An arginine reached out from one strand of our target, the PDZ domain of human PDZ domain-containing protein 7, offering a charged tip, a long stem to pack against and a backbone open to hydrogen bonding. Against the surface around it, we will follow a ranked series of nanobody variants.

The target's sequence was: SVRVEKSPAGRLGFSVRGGSEHGLGIFVSKVEEGSSAERAGLCVGDKITEVNGLSLESTTMGSAVKVLTSSSRLHMMVRRMGR

The nanobody started as: EVQLVESGGGLVQPGGSLTLSCAASGFISSILIMAWYRQAPGKKRELVAFISNGGYREYMDSVKGRFTISRDNAKNSVYLQMNSLRAEDTAVYYCAALSRTSDDLSWGQGTLVTVSS

Computed backbone of the complex, before any changes:
Amino acid sequence: SVRVEKSPAGRLGFSVRGGSEHGLGIFVSKVEEGSSAERAGLCVGDKITEVNGLSLESTTMGSAVKVLTSSSRLHMMVRRMGR
Amino acid sequence: EVQLVESGGGLVQPGGSLTLSCAASGFISSILIMAWYRQAPGKKRELVAFISNGGYREYMDSVKGRFTISRDNAKNSVYLQMNSLRAEDTAVYYCAALSRTSDDLSWGQGTLVTVSS
Repeated sequence: SVRVEKSPAGRLGFSVRGGSEHGLGIFVSKVEEGSSAERAGLCVGDKITEVNGLSLESTTMGSAVKVLTSSSRLHMMVRRMGR
Repeated sequence: EVQLVESGGGLVQPGGSLTLSCAASGFISSILIMAWYRQAPGKKRELVAFISNGGYREYMDSVKGRFTISRDNAKNSVYLQMNSLRAEDTAVYYCAALSRTSDDLSWGQGTLVTVSS
């Protein structure tokens, strides 16, 4: 797994897809060029498994977005999807 | 948008094997994940396995060691090899794709697998 910390500047810098309504985890769909997410090494296709101690393995998309937007600093655990 | 066509379903005996295929067409460059789901009569649809573009794979616990998902990038196809089949594996199996450009999964029409003695 890869640990990622978002910049305190507040911009998320990436987008996600998936969710437990589909039986899936939360996956990175876009990483903004120049963002703190890019500098932290987040990649399209990564599975986000945990944010700030909270599991995203079984969350809806809506709940995941609330978690991702509720703090200026994100300590994320990710699983690299082969790339 | 992405179109998905499944094939390979059928009737098999317990302990038998079967290979399902899923051919993808359309805007396939947007696909993050290809997956197999299944739905037995009277039950909720459940994820069976998925494979990413990079070849990373995950399986539901009950099929680990028996099912293998694989991908042929030249044919834009994903396969599910099902070994040591059990009665509880009986279901309609659906191919699905998670796209980076759409909020919804793309679905095939399904292929029936029946495991019966």

Every structure here, and every gain, loss or neutral effect, was a computational estimate rather than a measurement. Residues are numbered sequentially along each chain, with no antibody scheme.

That arginine was R17, and the binder's CDR3 met it through L98, R100, S102 and D103. Binder Y37 and L105 lay against the target's H22, while binder L32, I33, L47 and F50 covered a patch formed by the target's L24, F27 and S29. CDR2 also reached the target's K47, R79 and M81. Each trial put one mutation into the best design so far, which I'll call the parent sequence.

The first trial was L105Y, and the predicted change in binding was a decrease. This CDR3 leucine had rested against H22, on a helix of the target. The tyrosine variant could not be placed reliably, so it was only an inference that its larger, more rigid side chain fitted poorly. Leucine stayed.

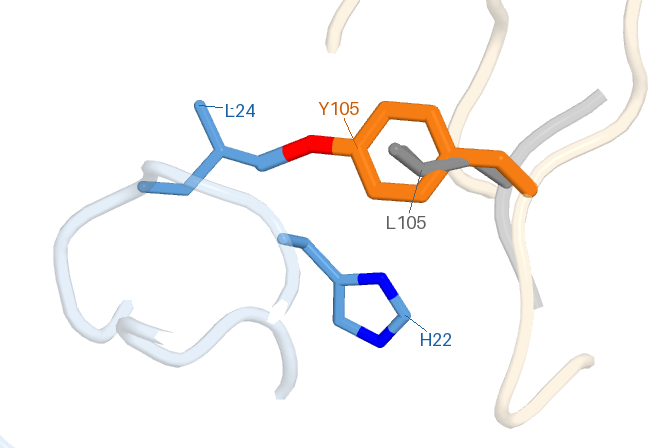
L105Y beside target H22 and L24, with the old side chain in gray, the new one in orange and the target's residues in blue. Throughout, dashed lines are the polar contacts of just the one model drawn; the text counts only contacts that most of the models share.

The S99L mutation, also in CDR3, seemed to help predicted binding. Serine had only grazed the target's R17, and leucine did the same, so these contacts did not explain the gain. Perhaps leucine influenced the shape of the loop. S99L entered the parent sequence.

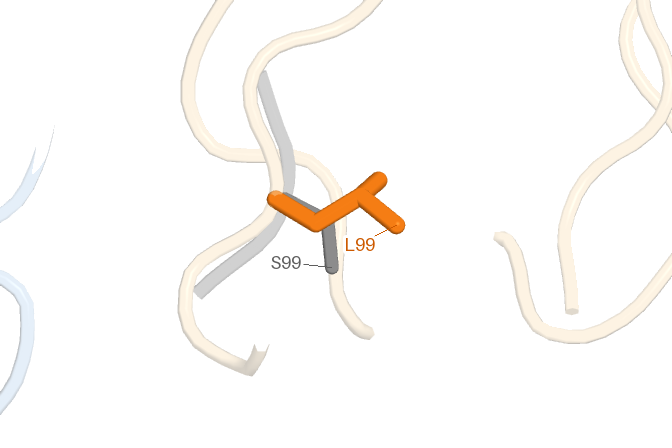
S99L, with no target residue near enough to be drawn.

Next door, the L98I variant was modelled as a weaker binder than the parent sequence. L98 had nestled against the target's R17, G18 and L24, whereas isoleucine gave no dependable arrangement. The two are equal in size and similarly greasy, but isoleucine branches closer to the backbone, which suggested that shape mattered here.

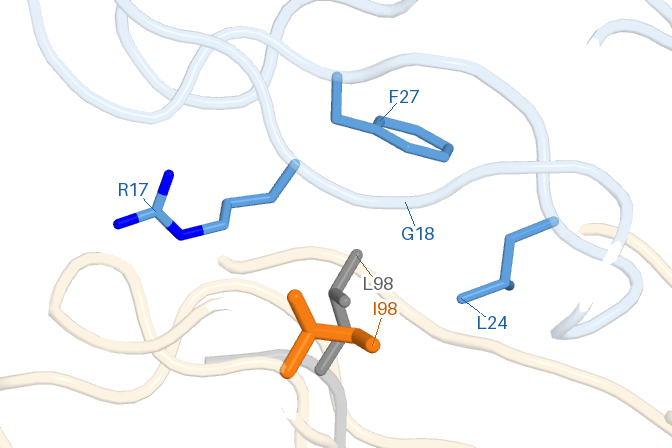
L98I with target R17, G18, L24 and F27.

In CDR1, I33Y appeared to compromise computed binding severely. Isoleucine had pressed against the ring of F27, on a target strand, a natural hydrophobic pairing. With tyrosine, the binder's position was uncertain. A long aromatic side chain may simply have needed more room than this spot offered.

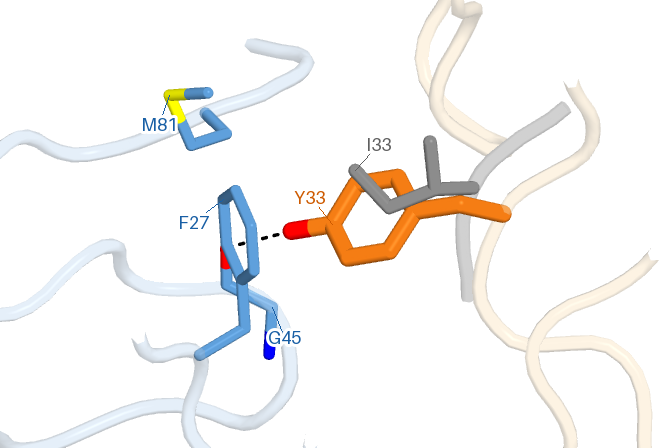
I33Y with target F27, G45 and M81.

Variant L98S behaved in the prediction as a much poorer binder. No trustworthy complex emerged, but a small, polar serine could hardly be expected to fill the space that leucine had occupied beside the target's R17, G18 and L24.

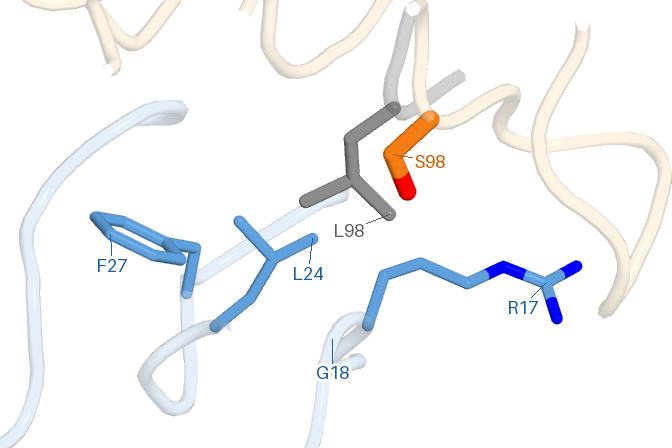
L98S among target R17, G18, L24 and F27.

For L98K, the computed change was a large decrease in binding, and the variant's placement was unresolved. Lysine has a long hydrocarbon stem, but it lacks leucine's branch, and it would probably have brought a positive charge close to the target's positive R17.

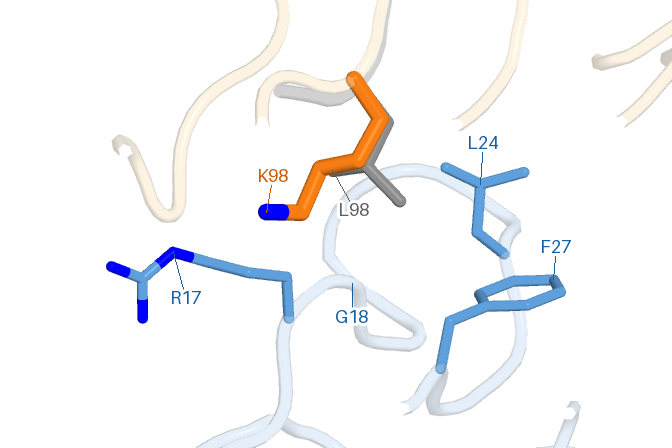
L98K laid onto the earlier design's pose, with target R17, G18, L24 and F27.

Over in CDR2, Y56D seemed to do little to predicted binding. Tyrosine had hydrogen-bonded to the target's R79 and leaned on both R79 and M81. Aspartate made a salt bridge to R79 and still touched M81. The charge pairing plausibly made up for the missing ring, and with no advantage to the swap, Y56 remained.

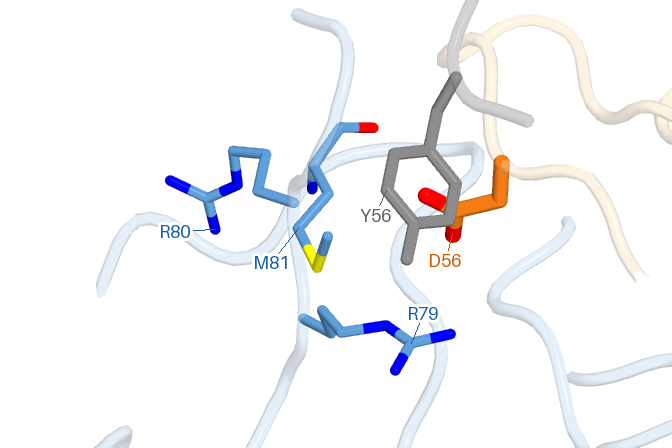
Y56D with target R79, R80 and M81.

The I33F variant was predicted to be far weaker than the parent sequence. Isoleucine's contact with the target's F27 gave way to an ill-defined complex. Since phenylalanine lacks tyrosine's hydroxyl and also fared badly, the bulky ring they share looked like the likelier problem.

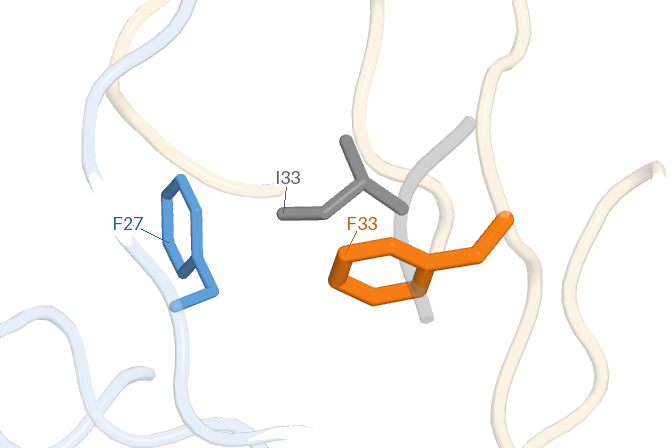
I33F beside target F27.

S102E appeared neutral in the calculations. This CDR3 position made a backbone hydrogen bond to the target's R17 both before and after. Glutamate formed no salt bridge with the arginine, and a contact made through the main chain presumably cared little about the side chain. Serine was kept.

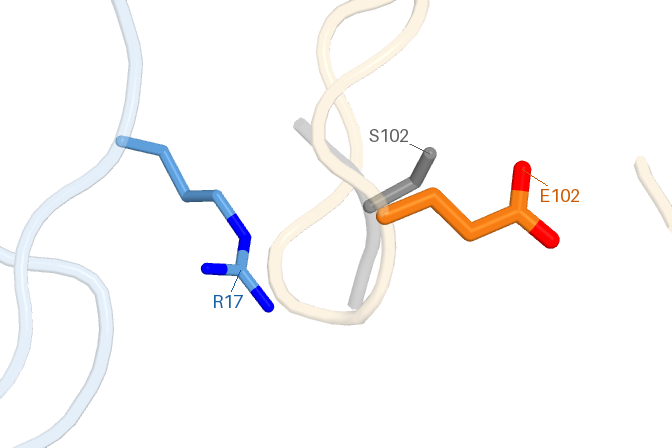
S102E beside target R17.

Variant L32G came out as a badly compromised binder in the prediction. The CDR1 leucine had lain against the target's R17 and S29, and the glycine variant had no well-defined fit. Removing the side chain would have erased that packing, and may also have loosened the loop that carried I33.

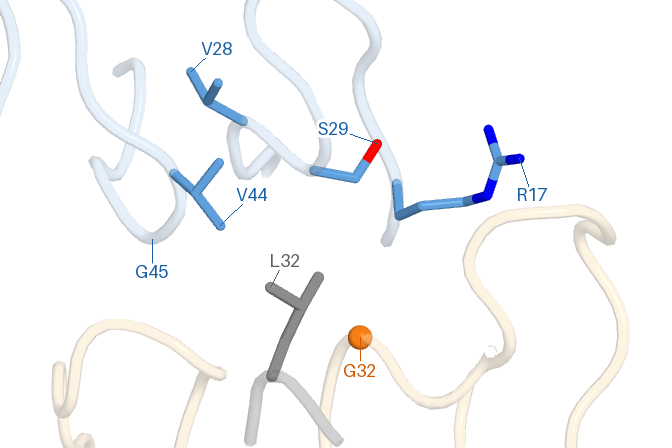
L32G with target R17, V28, S29, V44 and G45.

With L98D, expected binding fell steeply. One might have imagined aspartate pairing with the target's R17, but no credible structure supported that. Leucine's packing on R17, G18 and L24 apparently could not be traded for a short, charged group that is costly to pull out of water.

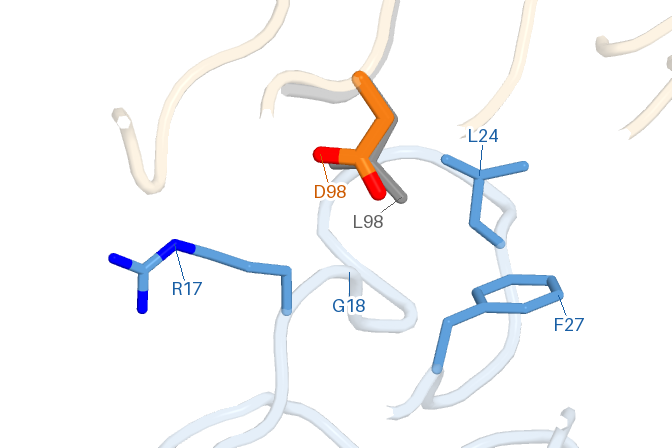
L98D laid onto the earlier design's pose, with target R17, G18, L24 and F27.

The S52Y mutation seemed to hurt modelled binding. This CDR2 serine had only brushed the target's M81, yet light contact need not mean spare room. Tyrosine may have crowded the neighboring target loops, although its location was too uncertain to tell. The parent sequence still carried S99L alone.

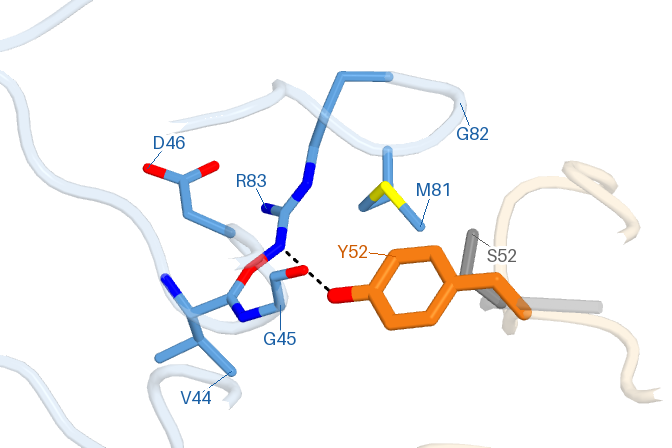
S52Y with target V44, G45, D46, M81, G82 and R83.

The D103N variant was predicted to be a stronger binder than the parent sequence. In CDR3, aspartate had formed a salt bridge with the target's R17. Asparagine packed against R17 instead, kept the backbone hydrogen bond to target H22, and added a hydrogen bond to the backbone of target G18, while binder L98 lost its touch on G18. An amide can donate a hydrogen bond where a carboxylate cannot, and is easier to bury, which may have outweighed the lost charge pair. D103N was carried forward.

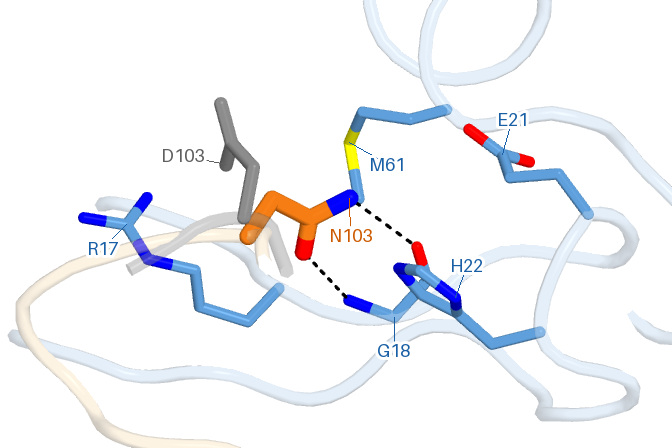
D103N with target R17, G18, E21, H22 and M61.

R57Y appeared to boost computed binding. Neither arginine nor tyrosine held a lasting contact with the target from this CDR2 position in this comparison, so the interface offered no direct explanation. R57Y joined S99L and D103N in the parent sequence.

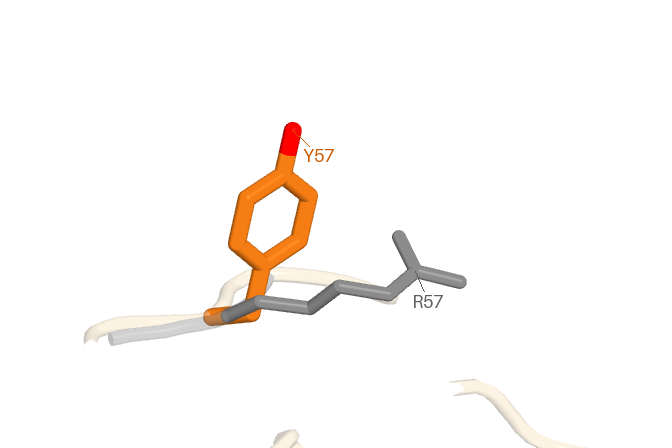
R57Y, with no target residue close enough to appear.

The reversal N103D behaved as a poorer binder in the model. The salt bridge to the target's R17 returned, the bond to H22 persisted, and the hydrogen bond to the G18 backbone vanished. That supported the idea that a neutral amide suited this corner better than a charge, and N103 stayed.

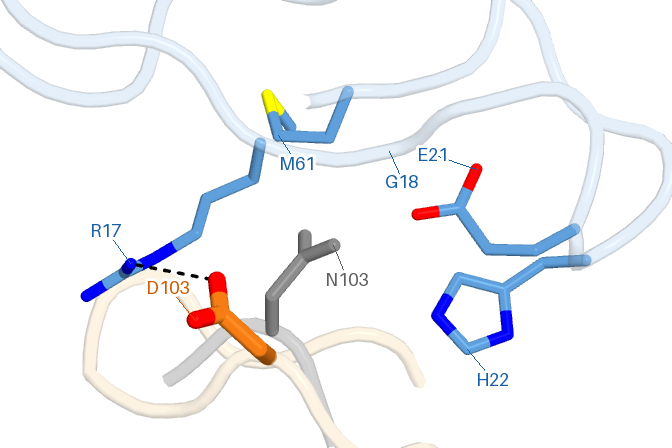
N103D with target R17, G18, E21, H22 and M61.

For F50L, the predicted change was an increase in binding. In CDR2, phenylalanine had touched the target's L24 and F27, while leucine touched only F27. Elsewhere, binder S52 gained a hydrogen bond to the backbone of target G45, and binder E58 no longer sat near the like charge of target E57. The smaller side chain may have let CDR2 settle more comfortably. F50L was adopted.

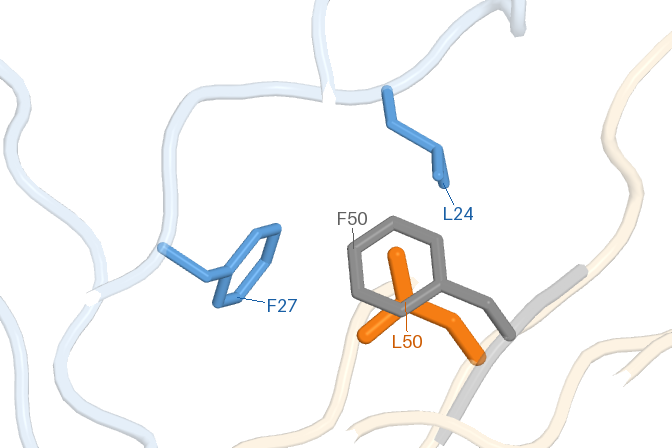
F50L beside target L24 and F27.

The L105H mutation seemed to do great harm to predicted binding. Histidine lay against the target's H22 just as leucine had, so the contacts alone did not account for the drop. Taken with the earlier tyrosine, it suggested that an aliphatic side chain served better here than a ring bearing polar atoms.

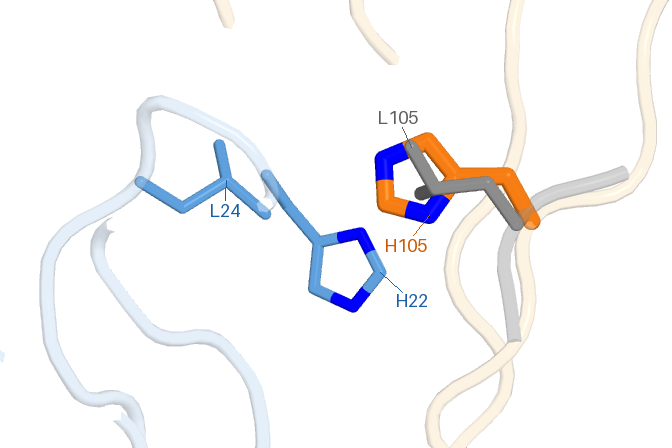
L105H beside target H22 and L24.

The Y56L variant was about level with the parent sequence in modelled binding. By now tyrosine lay against the target's F27, K47, R79 and M81 and hydrogen-bonded to K47, whereas leucine touched R79 and R80. Binder S52 lost its bond to target G45, but binder Y57 reached target R83, and binder E58 gained packing on K47 and a salt bridge to R79. The losses and gains seemed to cancel, and tyrosine was retained.

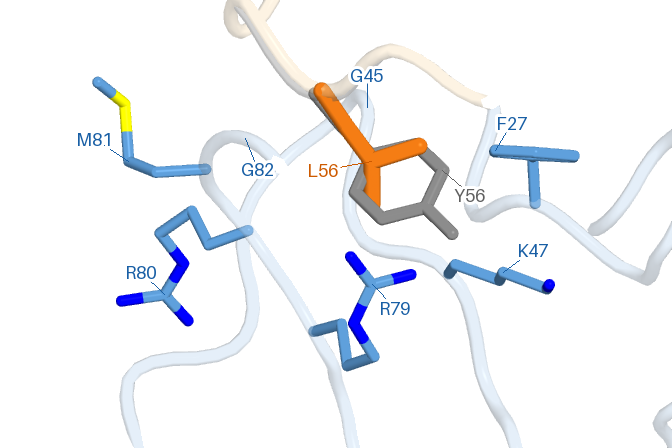
Y56L with target F27, G45, K47, R79, R80, M81 and G82.

Y57R appeared to leave computed binding about the same. In this parent sequence, Y57 rested on the target's M81. Arginine found no stable partner, and binder Y56 lost its hydrogen bond to target K47. Those losses did not explain a neutral result, and they left tyrosine's earlier advantage looking uncertain or dependent on its surroundings. Y57 stayed.

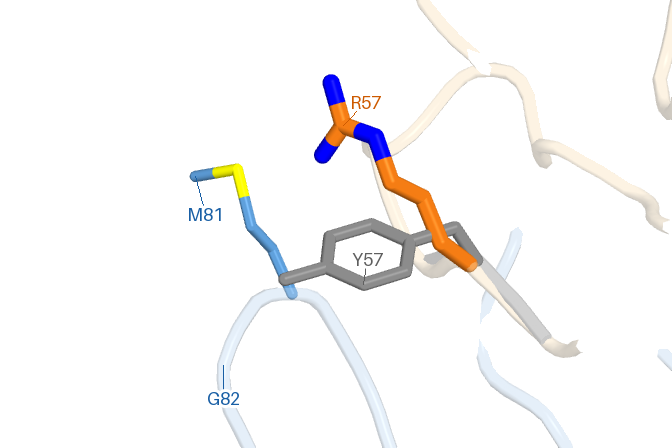
Y57R with target M81 and G82.

The best design overall was therefore F50L/R57Y/S99L/D103N, which ranked far above the start in predicted binding and had a confidently modelled interface.

Its sequence was: EVQLVESGGGLVQPGGSLTLSCAASGFISSILIMAWYRQAPGKKRELVALISNGGYYEYMDSVKGRFTISRDNAKNSVYLQMNSLRAEDTAVYYCAALLRTSNDLSWGQGTLVTVSS

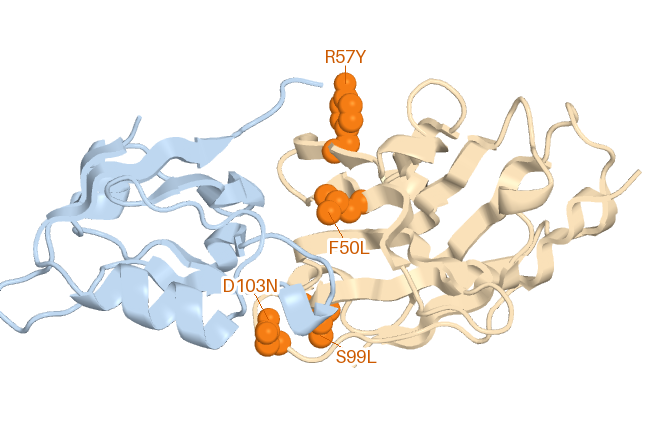
The whole final complex, with the target in pale blue, the binder in pale orange and the side chains of F50L/R57Y/S99L/D103N as orange spheres.

So what did this target want from a binder? Above all, the predictions favored aliphatic side chains of a particular shape: binder L98 against target R17, L32 against R17 and S29, I33 against F27, and L105 against H22. Around R17, they preferred a neutral asparagine at binder position 103, able to hydrogen-bond to the target's G18 backbone, over a salt-bridging aspartate. They also favored leucine over phenylalanine at binder position 50, a small serine at 52 and, for reasons the contacts left open, leucine at 99. Binder positions 56 and 102 tolerated the substitutions tried, and the case for tyrosine at 57 was mixed.

The things to avoid in the binder, on these predictions, were aromatic rings at 33, 52 and 105, stripping the side chain from 32, and replacing L98 with anything polar or charged, or even with its isomer isoleucine.